The starting design was a nanobody that lay with its CDR3 across a helical face of the target, a RidA family protein from the Bacteroidota/Chlorobiota group.

Target: MKKIITTEAPIPAGHYSQAICCQGLVFVAGQLPLDPSTGKMIEGDVEAQVRQTIQNVESILLASNSGLDHVLKSTIYIPDISYWPEVNRVYGECFGDHKPARAVIPCGPLHYGAALEMEVIAREAIE

Starting nanobody: QVQLQESGGGLVQAGGSLRLSCAASGRTSSIHIVGWFRKAPGKEREFVAAINLNNGRTYYADSVKGRFAFSRDNAKNTVYLQMNSLKPEDTAVYYCVASRSMVLINPKVSKFDYWGQGTQVTVSS

The two are predicted to dock like this:
């Protein structure tokens, strides 16, 4: 079991790791649209928050010998179902031709008033 | 490892055009964003332009928007930067850059894992 830490994504503020790697799988903790350099919520609309959140996930994956093109399962939490169309559009732009197994789940309010939180399971790059 | 080879630099009169080329070789499947930075004497490296290879989205610095345009040849792993309406302030060494990231929000130097050797562009008045 390997714990991942990188300064290219927000440093954990609580009792969790950015990711855990085990048996060629990468389990990325739920990411919020925080600016990695300040640790604070970005100012921006839903699109900006989706891009920042996916970038935070990507930074952790790259530190884990992985990448967005190695994501197997993505789970996205949104506090307002009306965000679904824009989340779906921006997510699709970020992932391109790669289509992970995905769930988008309406939930209650997220920390810091975030428009989304995202977690993924990915595989490590094969040697 | 990815190697980037620039070409197409040179001397041109103000108002003229040049086309820069960047050919990538090596483990090119690991790069998803290709772009250009430039460094003029006495200045910091400045972002010029980038293209996301997966979705075709382009990014331009305000100083070049409308004057510079990307095209690409996927079969040759080559991107092109068409530079029109060149000004003396465009004089710089232009570096091809590439990133393993698939997402580009803020095109900082640190987001680009691979750098070419640079090609000189000189725009005379």
């Amino acid at each position: 079991m390997k714990k991942i830490i990188t300064t290219e994504a927000p440093i954990p503020a609580g009792h969790y790791s950015q990711a855990i790697c085990c048996q060629g799988l990468v389990f990325v903790a739920g990411q919020l649209p925080l600016d990695p350099s300040t640790g604070k919520m970005i100012e921006g609309d839903v699109e900006a928050q989706v891009r920042q959140t996916i970038q935070n996930v990507e930074s952790i994956l790259l530190a884990s010998n992985s990448g967005l093109d190695h994501v197997l399962k993505s789970t996205i939490y949104i506090p307002d179902i009306s965000y679904w169309p824009e989340v779906n559009r921006v997510y699709g732009e970020c992932f391109g031709d790669h289509k992970p197994a995905r769930a988008v789940i309406p939930c209650g309010p997220l920390h810091y008033g975030a428009a989304l939180e995202m977690e993924v399971i990915a595989r490590e790059a094969i040697e | 490892q990815v190697q980037l080879q620039e070409s197409g630099g040179g001397l041109v009169q103000a108002g003229g055009s040049l086309r820069l080329s960047c050919a990538a070789s090596g483990r090119t499947s690991s790069i998803h964003i290709v772009g250009w930075f430039r460094k003029a004497p006495g200045k910091e490296r400045e972002f010029v332009a980038a293209i996301n290879l997966n979705n075709g989205r382009t990014y331009y610095a305000d100083s070049v928007k409308g004057r510079f345009a990307f095209s690409r040849d996927n079969a040759k792993n080559t991107v092109y930067l068409q530079m029109n309406s060149l000004k003396p302030e465009d004089t710089a060494v232009y570096y091809c850059v590439a990133s393993r990231s698939m997402v580009l929000i803020n095109p900082k130097v640190s987001k680009f894992d691979y750098w070419g050797q640079g090609t000189q562009v000189t725009v005379s008045s």

Residues are numbered sequentially along each chain, without an antibody scheme. All structures were computed, and every effect on binding was judged from the modelled interface rather than measured.

In CDR3, Arg100 rested on target Leu62, Ser101 and the Met102 backbone hydrogen-bonded to target Glu58, and the Met102 side chain reached target Leu68, Asp69 and Phe95. Val103 and Ile105 covered target Arg51, Gln52, Gln55 and Cys94. From CDR2, Asn55 and Arg57 engaged target Glu93. Each mutant carried swaps in the nanobody and was compared with its parent, the best design so far.

Asn55Lys + Arg100Lys was predicted to bind worse. Asn55 had hydrogen-bonded to the backbone of target Glu93, and Arg100 had leaned on target Leu62. Lysine may have reproduced neither fit, but the mutant could not be placed reliably enough to tell.

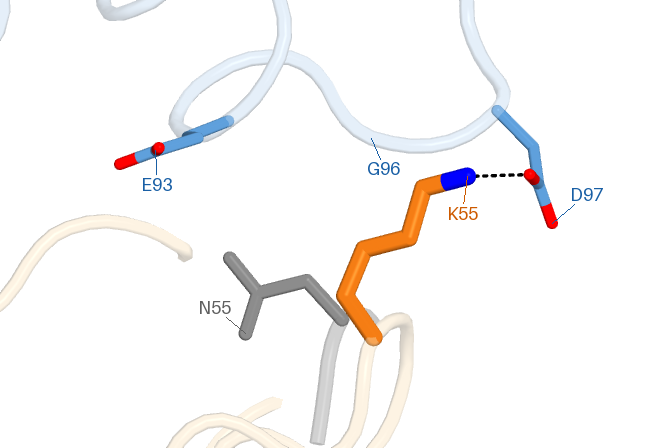
Asn55Lys near target Glu93, Gly96 and Asp97, with the old side chain gray, the new one orange and target residues blue. The close-ups each come from a single predicted structure, whose polar contacts are dashed; only those that persist from model to model count as bonds in the text.

With His32Asn + Asn55Arg, predicted affinity fell, and the binding mode was uncertain. His32 in CDR1 had only grazed target Asp69. A long cation had again replaced Asn55, hinting that it suited this spot poorly, though neither swap was tested alone.

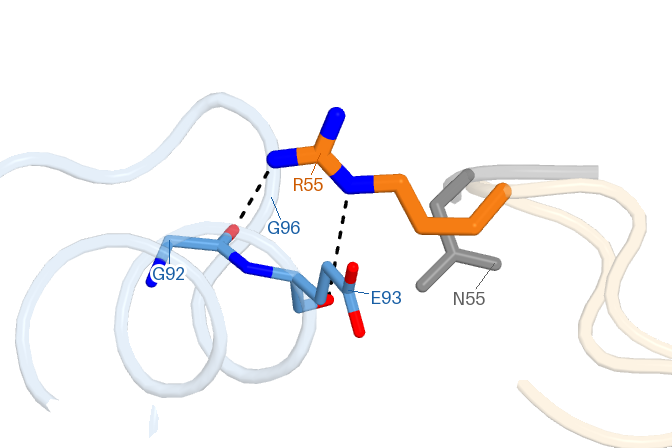
Asn55Arg beside target Gly92, Glu93 and Gly96.

Arg57Trp + Arg100Met + Met102Asn gave a large predicted loss. No dependable complex emerged. Tryptophan could not keep Arg57's salt bridge to target Glu93, and short, polar asparagine probably could not replace Met102 against target Leu68 and Phe95.

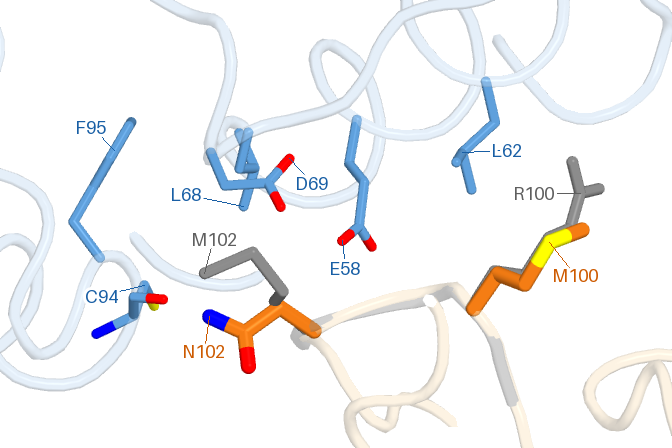
Met102Asn and Arg100Met overlaid on the parent's pose, near target Glu58, Leu62, Leu68 and Phe95.

Val103Ile + Ile105Val was predicted to improve binding and became the parent. Ile103 kept target Gln55 and Cys94 and added Ile54, while the smaller Val105 still covered target Arg51, Gln52 and Gln55. Elsewhere, Ser110 and Lys111 gained hydrogen bonds to target Glu8 and Ser59, respectively, and Asn55 lost its bond to target Glu93. Shifting one carbon's worth of bulk may have reseated the loop.

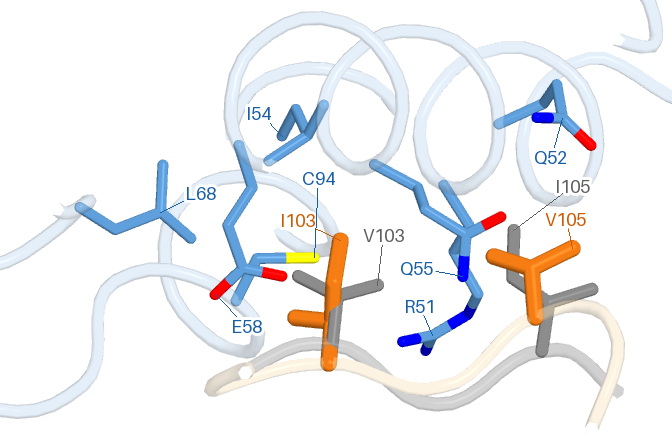
Val103Ile and Ile105Val against target Arg51, Gln52, Ile54, Gln55 and Cys94.

Predicted affinity dropped sharply for Arg100Pro + Val105Gly, which had no well-defined pose. Glycine removed the side chain that had covered target Arg51, Gln52 and Gln55, and proline may have distorted the loop beside target Leu62.

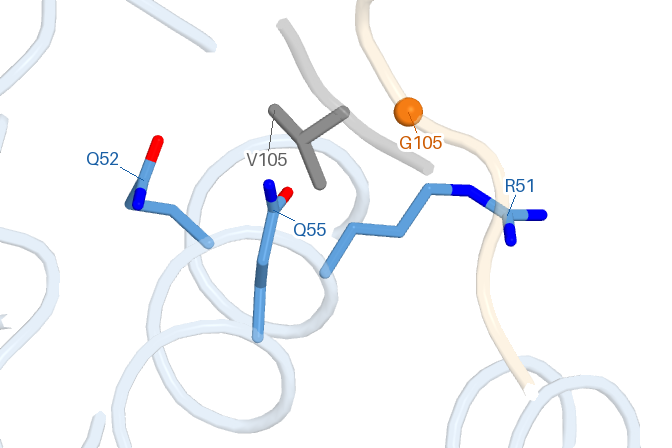
Val105Gly opposite target Arg51, Gln52 and Gln55.

Ile103Pro + Asn106Tyr was predicted to be very damaging. Ile103 had nestled against target Ile54, Gln55 and Cys94, whereas Asn106 had only brushed target Gln55. Proline, which constrains the backbone and lacks an amide hydrogen, was the likelier cause, but the model offered no trustworthy arrangement to check.

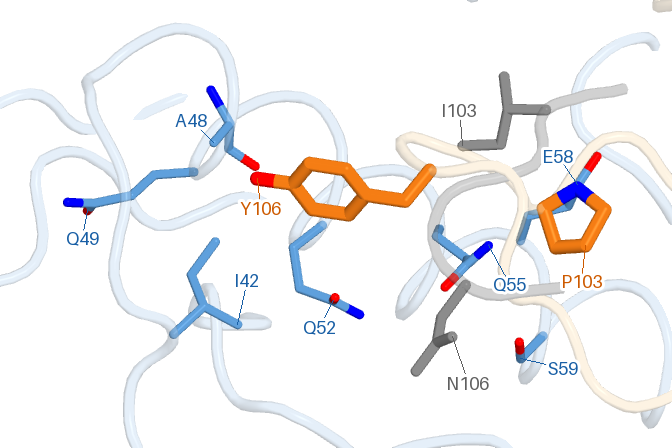
Ile103Pro and Asn106Tyr overlaid on the parent's pose, near target Gln52, Gln55 and Glu58.

Ser101Met + Met102His + Ile103Val brought a predicted gain and was carried forward. Ser101 had by then only skimmed the surface, but Met101 stretched over target Gln55, Glu58, Ser59 and Leu62. His102 retained the backbone bond to target Glu58 and the contact with Leu68, and added hydrogen bonds to Glu58 and Asp69, as suits a polar ring between carboxylates. The restored Val103 kept isoleucine's partners, reached target Arg51 and bonded through its backbone to Glu58. Lys111 also gained a bond to the target Glu8 backbone. No single swap could be credited.

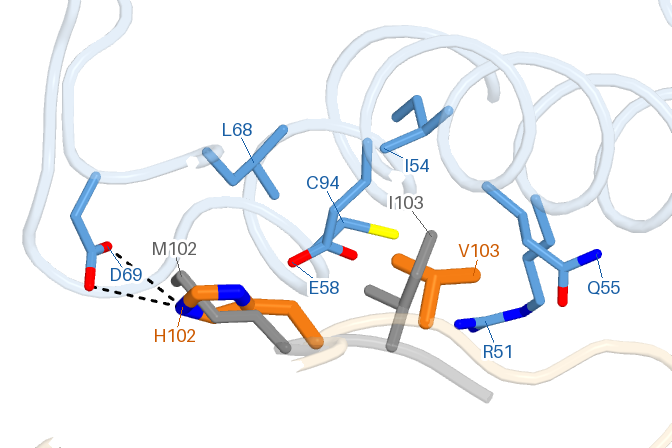
Ile103Val and Met102His among target Arg51, Ile54, Glu58, Leu68, Asp69 and Cys94.

Arg57Tyr + Arg100Trp + Lys108Trp was predicted to bind far worse, and its placement was unresolved. Arg57 had formed salt bridges with target Glu47 and Glu93, despite the like charge of target Arg51 nearby. Exchanging three cations for aromatics plausibly weakened attraction to this acid-rich face.

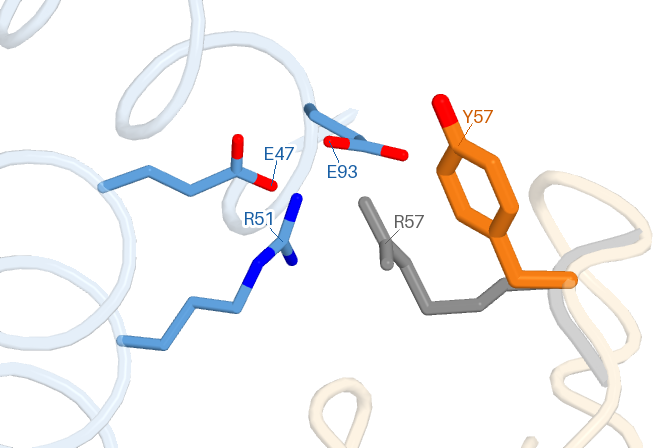
Arg57Tyr overlaid on the parent's pose, beside target Glu47, Arg51 and Glu93.

A large predicted loss followed His102Phe + Ser110Tyr + Lys111Arg. Phenylalanine could not supply histidine's side-chain hydrogen bonds to target Glu58 and Asp69, and tyrosine may have been too big to mimic Ser110's bond to target Glu8. Without a credible pose, the part played by Arg111 stayed unknown.

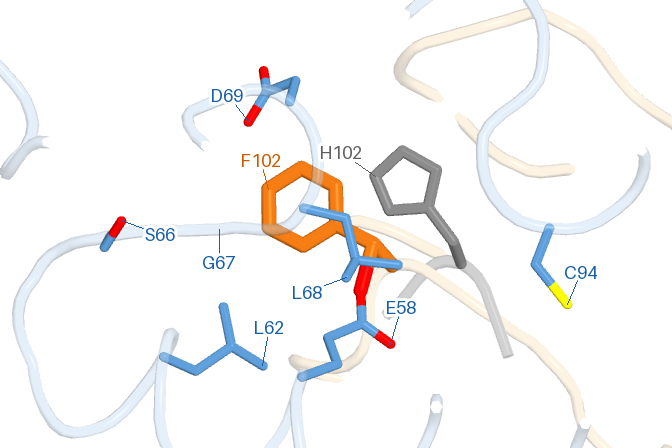
His102Phe near target Glu58, Leu68 and Asp69.

Arg57Gln + Leu104Asn + Val105Leu was predicted to impair binding severely, leaving the docking ambiguous. Glutamine removed the charge that had paired with target Glu47 and Glu93, while Leu104 had made little contact. Leucine may have fitted against target Arg51, Gln52 and Gln55 less well than the beta-branched valine and isoleucine.

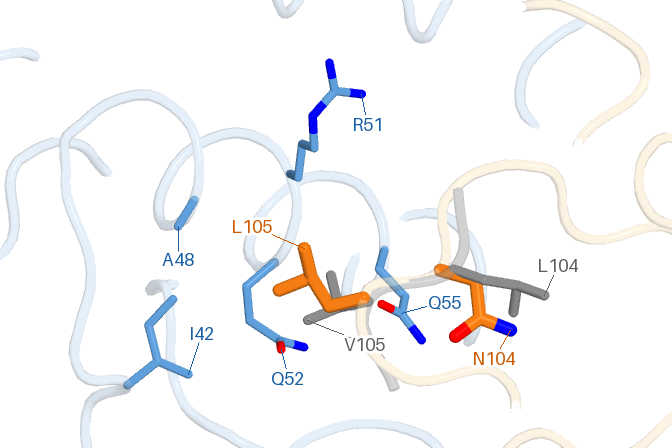
Val105Leu and Leu104Asn near target Arg51, Gln52 and Gln55.

For Met101Asp + Lys108Asn + Lys111Asn, predicted affinity fell steeply. Aspartate put a negative charge where methionine had lain on target Glu58 and Leu62, and Asn111 could not keep lysine's salt bridge to target Glu8. Both looked unfavorable, although the complex was too uncertain to confirm it.

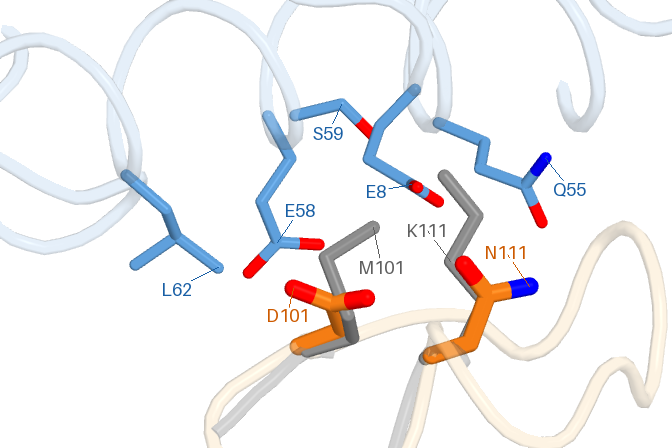
Met101Asp and Lys111Asn overlaid on the parent's pose, near target Glu8, Glu58, Ser59 and Leu62.

Arg27Glu + Arg100Tyr + Asn106Met was predicted to bind much worse and found no settled orientation. Arg27 had lacked a steady contact, and Asn106 had just skirted target Asp35 and Gln55. Replacing Arg100 on target Leu62, or losing positive charge overall, might have been responsible.

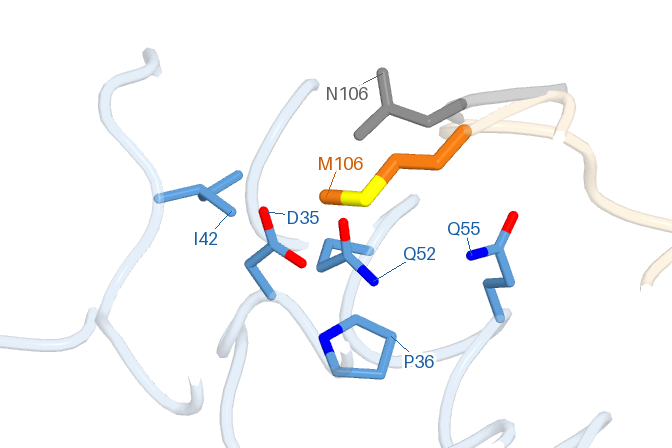
Asn106Met near target Asp35, Pro36 and Gln55.

Asn55Tyr + Val103Trp + Ser110Asn produced a heavy predicted loss, with no reliable structure. Val103 had sat among target Arg51, Ile54, Gln55 and Cys94, a space that had accepted isoleucine but probably could not hold an indole. Ser110's bond to target Glu8 was also at risk.

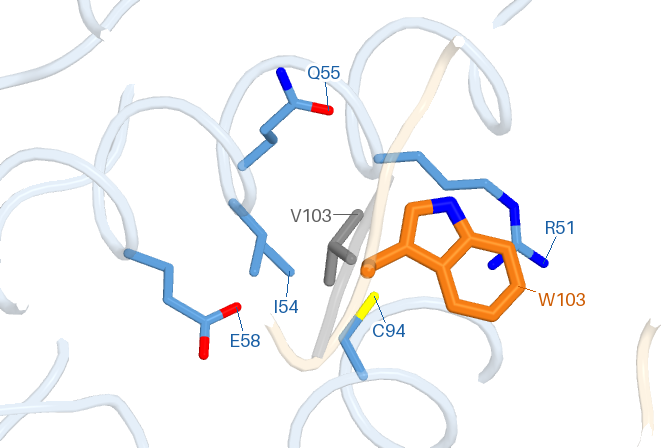
Val103Trp among target Arg51, Ile54, Gln55, Glu58 and Cys94.

Met101Phe + Leu104Phe was predicted to impair binding. Phe101 met the same target residues as methionine, and Phe104, like leucine, hardly reached target Gln55. A backbone hydrogen bond to that glutamine moved from Val105 to Val103, suggesting a small shift of the loop, but the contacts did not clearly explain the result.

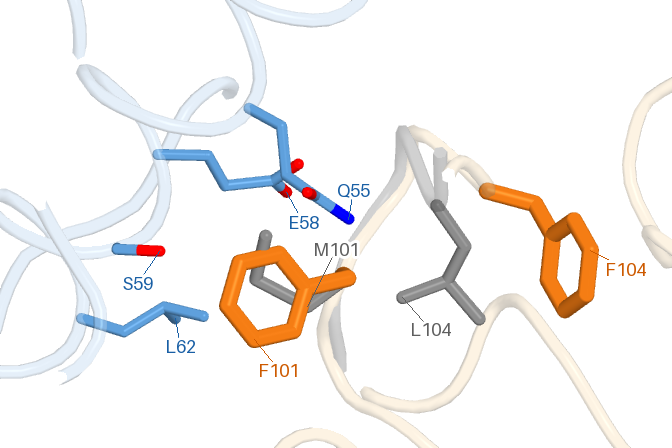
Met101Phe and Leu104Phe by target Gln55, Glu58, Ser59 and Leu62.

Leu104Arg + Ser110Arg + Lys111Arg was predicted to be strongly damaging, and its geometry remained in doubt. Ser110 and Lys111 had both held target Glu8, and adjacent arginines may have crowded it. Extra positive charge was evidently not enough.

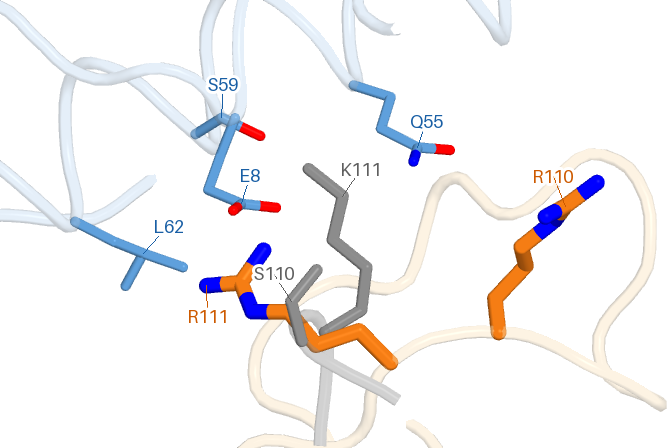
Lys111Arg and Ser110Arg near target Glu8, Gln55 and Ser59.

With Ser30Ile + Asn106Lys + Lys111Arg, predicted affinity rose, and the swaps were kept. Lys106 turned a marginal contact into a salt bridge with target Asp35. Arg111 preserved lysine's bonds to target Glu8 and Ser59 and also lay against Glu8 and Gln55, while Lys108 gained a salt bridge to target Glu8. Position 30 had no steady contact before or after. Arg111's presence here suggested that the earlier mutants containing it had suffered from their accompanying swaps.

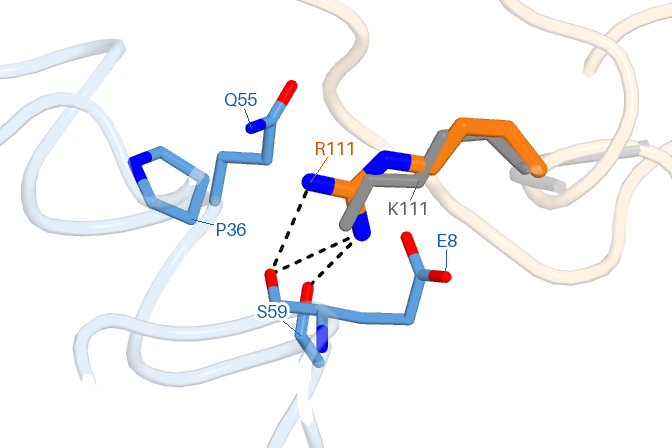
Lys111Arg with target Glu8, Pro36, Gln55 and Ser59.

That mutant was the best overall, with a confidently modelled interface and far better predicted binding than the start. It carried Ser30Ile + Ser101Met + Met102His + Ile105Val + Asn106Lys + Lys111Arg.

Final nanobody: QVQLQESGGGLVQAGGSLRLSCAASGRTSIIHIVGWFRKAPGKEREFVAAINLNNGRTYYADSVKGRFAFSRDNAKNTVYLQMNSLKPEDTAVYYCVASRMHVLVKPKVSRFDYWGQGTQVTVSS

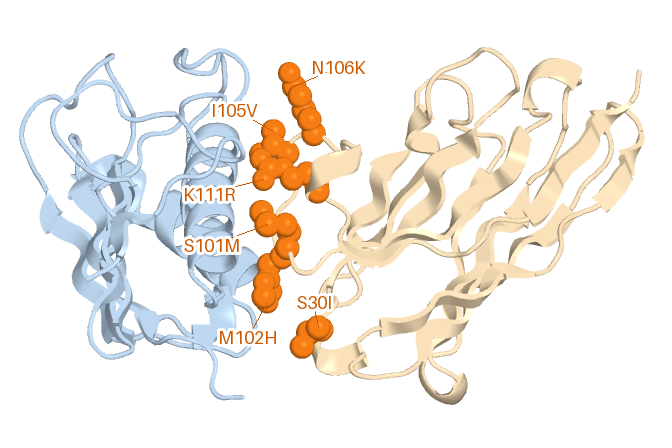
The whole final complex, with the target pale blue, the nanobody pale orange and side chains that differ from the start as orange spheres.

The predictions favored a CDR3 fitted closely to the target helix running from Arg51 to Leu62. On the nanobody, that meant flexible, nonpolar methionine at 101, hydrogen-bonding histidine at 102 for target Glu58 and Asp69, and compact beta-branched residues at 103 and 105, with backbone bonds to target Glu58 and Gln55. At the edge, they favored lysine at 106 for target Asp35, and Lys108, a small Ser110 and Arg111 around target Glu8. Arg57 and Arg100 seemed worth keeping, since every mutant replacing either was predicted to bind worse, although Arg57 ended up against target Arg51 without its earlier salt bridges. The predictions argued against proline, glycine or bulky aromatics in the loop's core, an acid at 101, and stripping away cations. Because the swaps always came in groups, these preferences remained inferences about each position.